User: How can a nanobody grip a surface that mixes small, nonpolar side chains with many acidic ones? That is the problem at this site on a TfoX N-terminal domain-containing protein from a Deltaproteobacteria bacterium.

The target: MSEPSPEVIAAFETALPEDDRVEQKKMFGSPCAFVHRQMFFGTFEASIVARVGPERVLALAEQPGMQVFTLAPDKQWDDYVQMDPTTDPAMVAELATEALAWAAALPKKVKRPKKKLRRRRQKASPTG

The starting nanobody: QVQLQESGGGLVQPGGSLRLSCAASGSTSGINVMGWYRQAPGKQREPVAISNRRGSTYYAEPVKGRFTISRDNAQNKVYLQMNSLKPEDTAVYYCWLLKRPRVEGSWGQGTQVTVSS

Predicted structure:
């Protein structure tokens, strides 16, 4: 199943932030949104994904119906949360706005502690 | 800061209609999504309808075909026309909105809707 349902598309469209910097494109038939050429919010199969950073994703994944985005069994994108289609539409809209802010603020000139903090909780990864 | 004021709730017989209104005031620039939630006694708050500025809408399944959301973007108001009301629609109805650049939405105080013979 590669295309989202009309219901998932409507949830995405309703939640999408109105901002001149946002570009909407389809990726393999799935609506997605970009800021500064970086994806921040989109659809994947029957779900909605938002790029909010790894700490936020781990916290959200404690809730039913939310998990770390998994593109394939061995490919997790740890700065994206994946939301099932029953997710509260207010939460979808709030996360889309949070994701826009997070992705728009990604540093390209600045070394920020967030990258250091992103992986330090798993410092003892023996297989590396 | 944005303030939300709901109105239009009340007691109505099954099959009747009500129109809820919500006005946003204060710092209202950047309002994107507005809508309605409801909470019945002993139940979790649930979505009813939301709409963005472009006219895209979401309706919860139990209200499709009976409820209509509309907006007056110039006055920052959102409305909920509720037709063919049923006892199951009895709840406190809350106005909700999200404005940029804030990442947390704002809630009204709620207005009671009671559908009873």
């Amino acid at each position: 199943m590669s295309e989202p349902s009309p219901e998932v598309i409507a949830a995405f469209e309703t939640a999408l932030p109105e901002d001149d910097r946002v570009e909407q494109k389809k990726m393999f038939g799935s609506p997605c949104a970009f800021v500064h050429r970086q994806m921040f919010f989109g659809t994947f199969e029957a779900s909605i994904v938002a790029r909010v950073g790894p700490e936020r994703v781990l916290a959200l994944a404690e809730q039913p119906g939310m998990q770390v985005f998994t593109l394939a069994p061995d490919k997790q994108w740890d700065d994206y949360v994946q939301m099932d289609p029953t997710t509260d539409p207010a939460m979808v809209a709030e996360l889309a706005t949070e994701a826009l802010a997070w992705a728009a603020a990604l540093p390209k000139k600045v070394k920020r502690p967030k990258k250091k903090l992103r992986r330090r909780r798993q410092k003892a990864s023996p297989t590396g | 800061q944005v303030q939300l004021q709901e109105s239009g709730g009340g007691l109505v017989q099954p099959g009747g209609s009500l129109r809820l209104s919500c006005a946003a005031s204060g710092s209202t620039s950047g309002i994107n999504v507005m809508g309605w939630y409801r909470q019945a006694p002993g139940k979790q708050r649930e979505p009813v309808a939301i709409s963005n500025r472009r006219g895209s809408t979401y309706y919860a399944e139990p209200v499709k075909g009976r409820f209509t959301i509309s907006r007056d973007n110039a006055q920052n108001k959102v409305y909920l026309q509720m037709n063919s009301l049923k006892p199951e629609d009895t709840a406190v109805y809350y106005c909700w909105l999200l404005k940029r650049p804030r990442v947390e939405g704002s809630w009204g105080q709620g207005t009671q809707v009671t559908v009873s013979s």

Reply: It has to cover alanines and a proline on the target's helices while leaving nearby carboxylates either water or polar partners. None of these binders has been made or assayed, so every structure and outcome is a prediction. Positions run sequentially along each chain, without antibody numbering. Each trial mutates the template, meaning the best binder so far.

User: Does L to I at position 98 improve binding to the target?

Reply: No, it makes predicted binding worse, and the template stays. Either side chain at this CDR3 position rests against target A93 and E94, and binder S56 gains contact with target E13. Isoleucine branches closer to the backbone, but the contacts don't explain the loss.

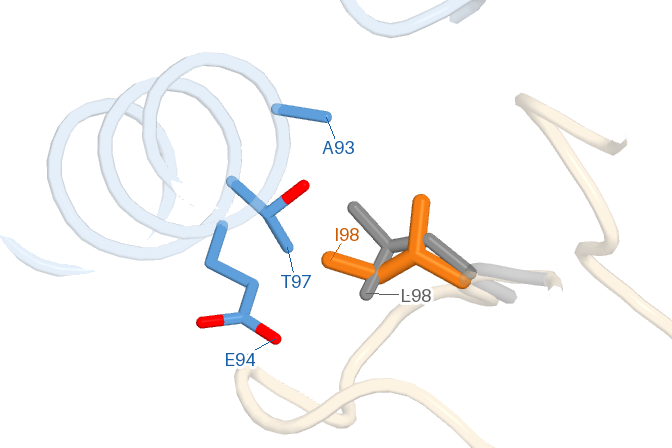
L to I at position 98, with the old side chain gray, the new one orange, and target A93, E94 and T97 blue. In every panel, a dashed line is a polar contact in that particular model; the text follows the consensus of the predictions, so the two can differ.

User: Is the variant with S to T at position 56 a weaker or stronger partner?

Reply: Apparently neither, by prediction, so serine stays. In CDR2, S56 only grazes target E13 and T14, while threonine, with its extra methyl group, settles against both. That closer fit brings no evident benefit.

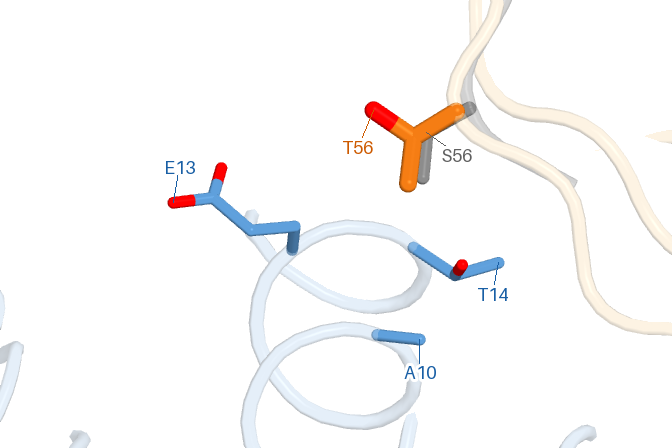
S to T at position 56, beside target A10, E13 and T14.

User: Would you expect N to R at position 32, with R to Y at position 102, to destabilise the complex?

Reply: Yes, it is likely much less stable, and neither mutation is kept. In the template, N32 of CDR1 hydrogen-bonds to the backbone of target L16, and R102 of CDR3 brushes target T97. The variant cannot be placed reliably. Arginine may be too long to replace that bond, though either mutation could be responsible.

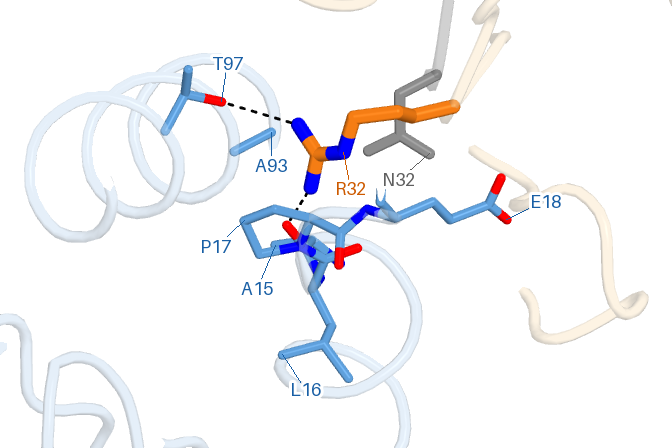
N to R at position 32, near target L16, P17 and E18.

User: Does R to W at position 54, with Y to D at position 58, improve binding?

Reply: No, predicted binding is far worse, so both are dropped. These CDR2 residues hold separate spots: R54 bonds to the backbone of target E13, and Y58 lies against target P89. The variant's binding geometry is uncertain. Losing a positive charge and adding a negative one plausibly suits this acidic surface poorly.

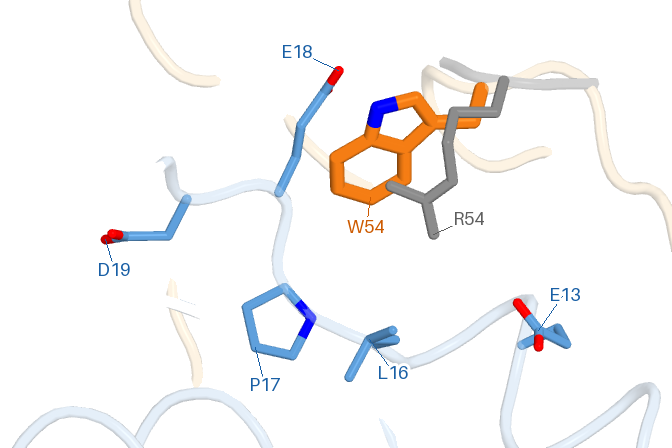
R to W at position 54, overlaid on the template's pose near target E13, L16 and E18.

User: Is the variant with N to G at position 32 and R to H at position 54 weaker or stronger?

Reply: Much weaker, the prediction suggests, and the template stands. The original side chains bond to the target backbone at L16 and E13, respectively. Glycine has no side chain and histidine has less reach than arginine, so both bonds may go, but no dependable structure shows this.

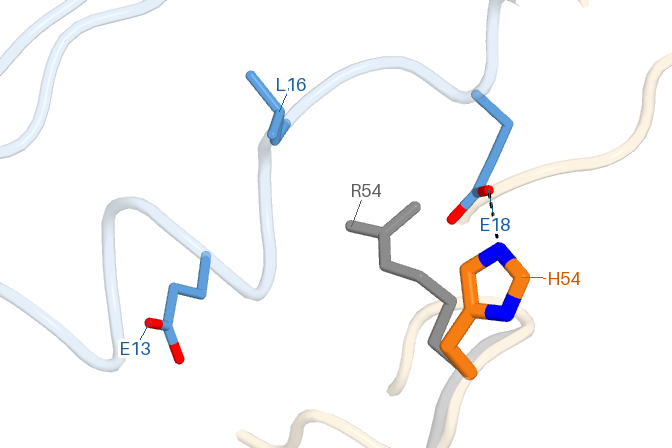
R to H at position 54, near target E13, L16 and E18.

User: Would you expect N to A at position 52, R to K at position 54 and Y to H at position 58 to destabilise the complex?

Reply: Yes, severe destabilisation is predicted, and none is kept. Binder N52 joins R54 in bonding to the backbone of target E13 and also touches target T14, while binder Y58 covers target P89. No clear arrangement emerges for the variant. Keeping a positive charge at position 54 is apparently insufficient in this combination.

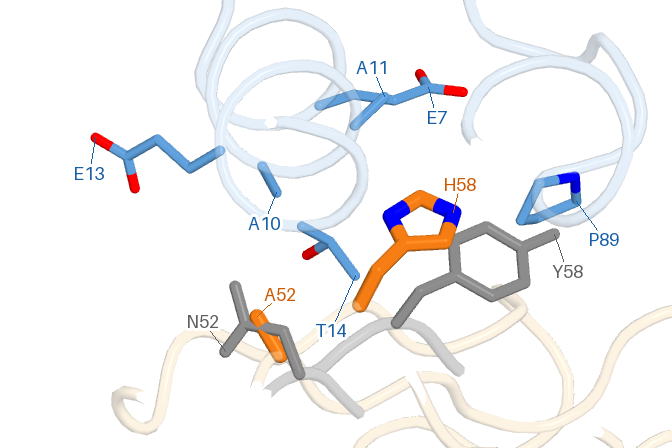
Y to H at position 58 and N to A at position 52, near target E13, T14 and P89.

User: Does R to T at position 54 alone improve binding?

Reply: No, it makes predicted binding far worse, so arginine stays. This single mutation leaves the binder without a trustworthy placement. The template probably depends on arginine's reach to the backbone of target E13, its charge, or both.

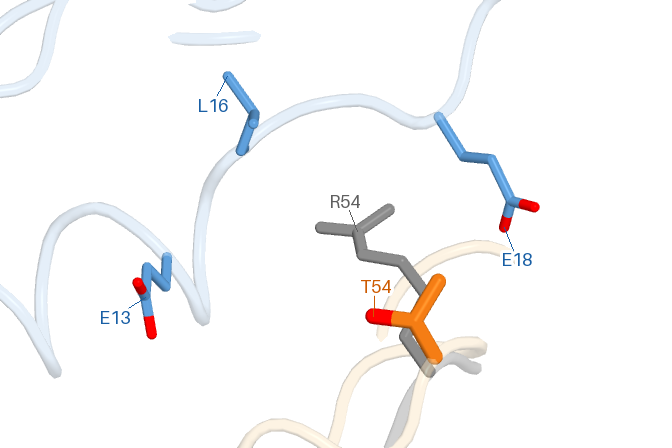
R to T at position 54, near target E13, L16 and E18.

User: Is the variant with V to T at position 33 a weaker or stronger partner?

Reply: Far weaker, as modelled, and it is set aside. Both residues at this CDR1 position skim target T14 and A93, and binder S56 gains contact with target E13. Threonine's hydroxyl finds no target bond, but the contacts don't account for so large a loss.

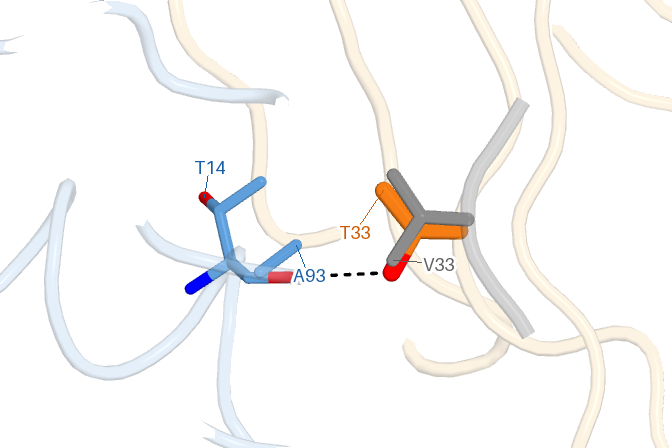
V to T at position 33, beside target T14 and A93.

User: Would you expect W to F at position 96, with R to K at position 102, to destabilise the complex?

Reply: Yes, it is likely destabilised, so the template is unchanged. In CDR3, F96 meets target A90 as tryptophan does, but K102 loses arginine's faint touch on target T97, and binder V103 leaves target E98. The smaller residues may support the loop less well, though their effects can't be separated.

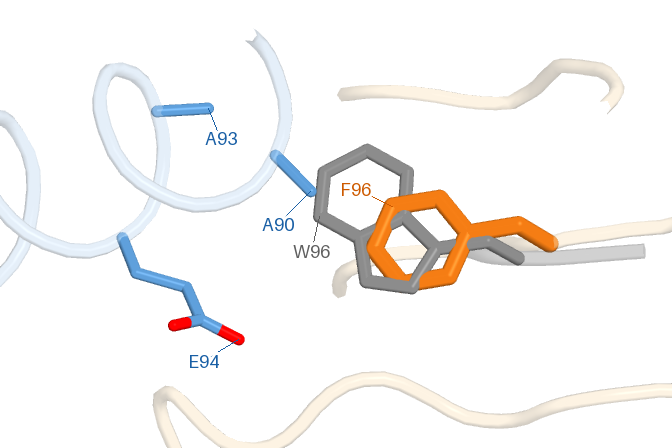
W to F at position 96, beside target A90, A93 and E94.

User: Does E to H at position 104 improve binding?

Reply: Yes, predicted binding improves, and this becomes the template. Either residue at this CDR3 position only grazes target E94, so the gain may come from removing repulsion between carboxylates. Binder S56 also gains contact with target E13, but that happens in losing variants too.

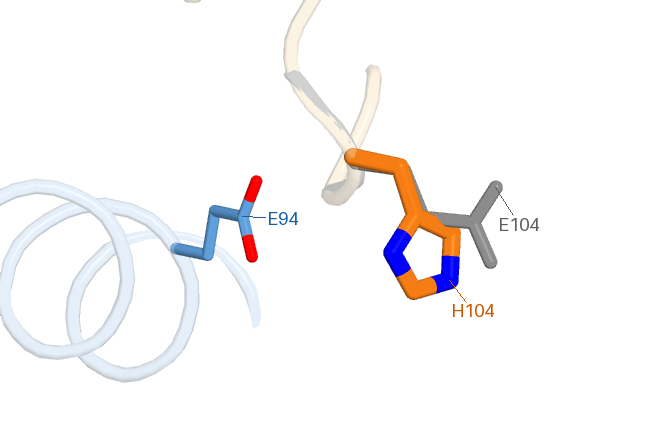
E to H at position 104, beside target E94.

User: Is the variant with Y to M at position 58, R to F at position 100 and G to K at position 105 weaker or stronger?

Reply: Much weaker, it appears from the prediction, and all three are dropped. M58 trades target P89 for A10, A11 and T14. In CDR3, R100 has a salt bridge to target D19 and a bond to the E18 backbone, whereas F100 merely lies against target D19, T97 and L100. K105 replaces glycine's backbone bond to target E94 with a salt bridge. Binder S56 gains a bond to target T14, while binder N32 loses its bond to target L16. The new contacts seemingly fail to repay those lost.

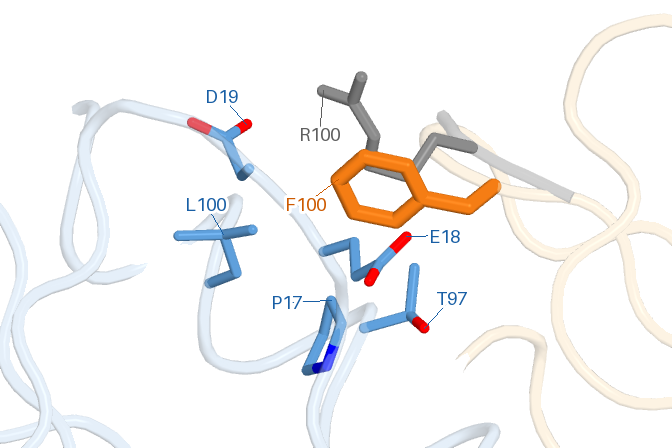
R to F at position 100, near target E18, D19, T97 and L100.

User: Would you expect P to G at position 101 to destabilise the complex?

Reply: No, it is likely stabilised, and G101 joins H104 in the template. Both residues make only glancing contact with target T97, so the contacts offer no explanation. Glycine's freer backbone may let CDR3 sit with less strain.

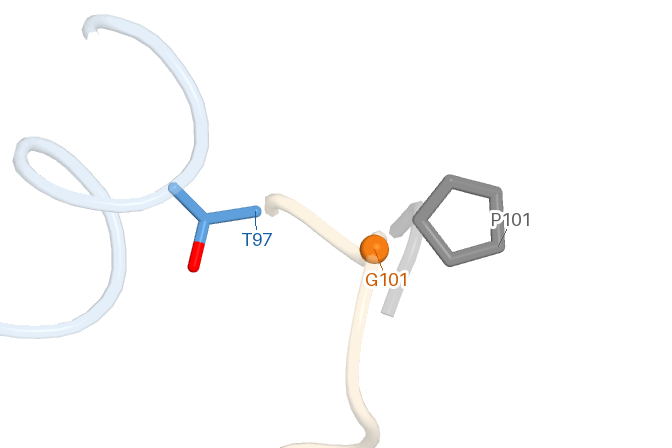
P to G at position 101, beside target T97.

User: Does L to I at position 98 improve binding on this template?

Reply: No, here predicted binding is far worse, and leucine stays. Contact with target A93 and E94 persists, but binder R100 no longer rests against target E18. The altered branching may shift the loop.

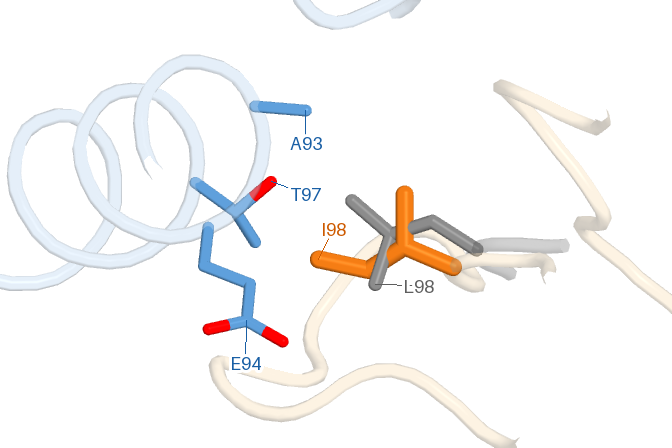
L to I at position 98, beside target A93, E94 and T97.

User: Is the variant with S to N at position 56 and Y to W at position 58 weaker or stronger?

Reply: Stronger, by prediction, and both enter the template. N56 keeps contact with target E13 and T14 and adds a hydrogen bond to E13. W58 still covers target P89, unlike the earlier methionine, and extends over A11 and T14. A broad ring plausibly suits these small side chains, though neither mutation is tried alone.

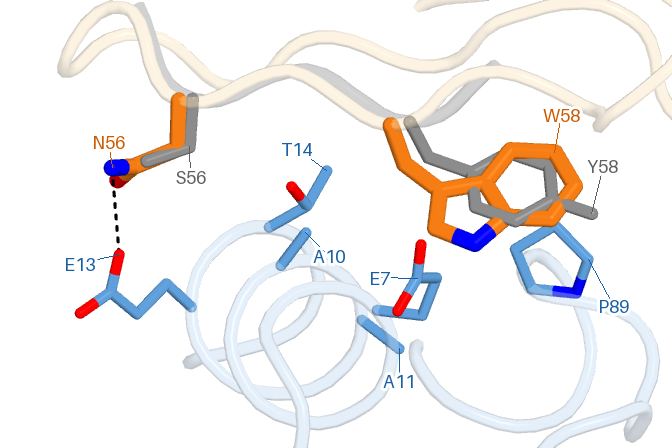
Y to W at position 58 and S to N at position 56, near target A11, E13, T14 and P89.

User: Would you expect V to S at position 33, L to I at position 98 and R to V at position 102 to destabilise the complex?

Reply: No, it is likely stabilised, and all three are kept. S33 turns a marginal contact into a hydrogen bond with the backbone of target T14, which threonine does not make. I98 stays against target A93 and E94, and V102, like arginine, brushes target T97. Binder W96 and R100 gain packing against target A93 and D19, respectively. Meanwhile, binder N32 and R54 lose their bonds to target L16 and E13, and binder N52 leaves target T14. Since isoleucine alone is twice unfavourable, its companions may offset or accommodate it.

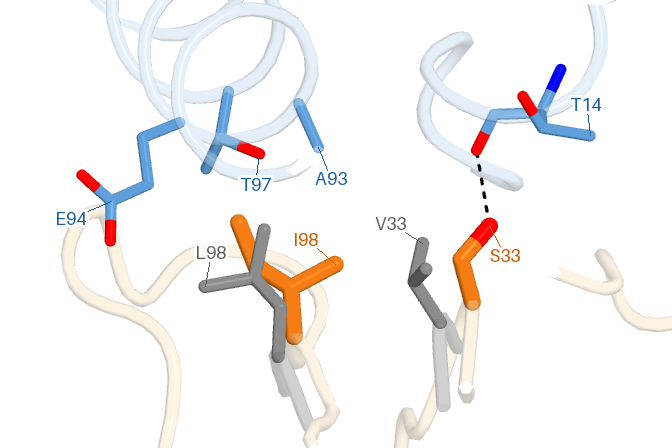
L to I at position 98 and V to S at position 33, near target T14, A93 and E94.

User: Which design is best overall, and what does this target want?

Reply: The best is that last template: QVQLQESGGGLVQPGGSLRLSCAASGSTSGINSMGWYRQAPGKQREPVAISNRRGNTWYAEPVKGRFTISRDNAQNKVYLQMNSLKPEDTAVYYCWLIKRGVVHGSWGQGTQVTVSS

It carries S33, N56, W58, I98, G101, V102 and H104, and is predicted to bind far better than the start, with a confidently modelled interface.

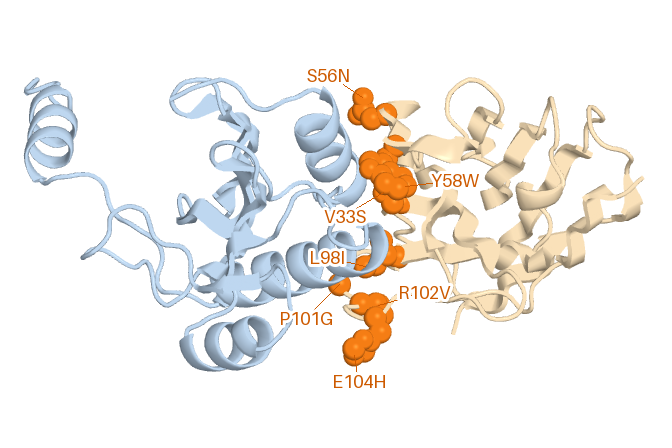
The whole final complex, with the target pale blue, the binder pale orange and the mutated side chains as orange spheres.

The predictions favour nonpolar cover for the helices: binder P47, I50 and W58 around target P89, and binder W96 and I98 over target A90, A93 and E94. Around this they favour well-placed hydrogen bonds. Binder N32, S33 and N52 reach the target backbone at E18, T14 and E13, framework Y37 bonds to target D88, and the backbone of binder G105 meets target E94.

They also favour glycine at binder position 101, histidine over glutamate at 104, and keeping arginine at 54 and 100, although the evidence for 100 comes from a combined trial and R54's bond is absent from the final model. They disfavour threonine at 33 or 54, isoleucine at 98 as a lone change, and combinations that strip positive charge from beside the target's acidic loop.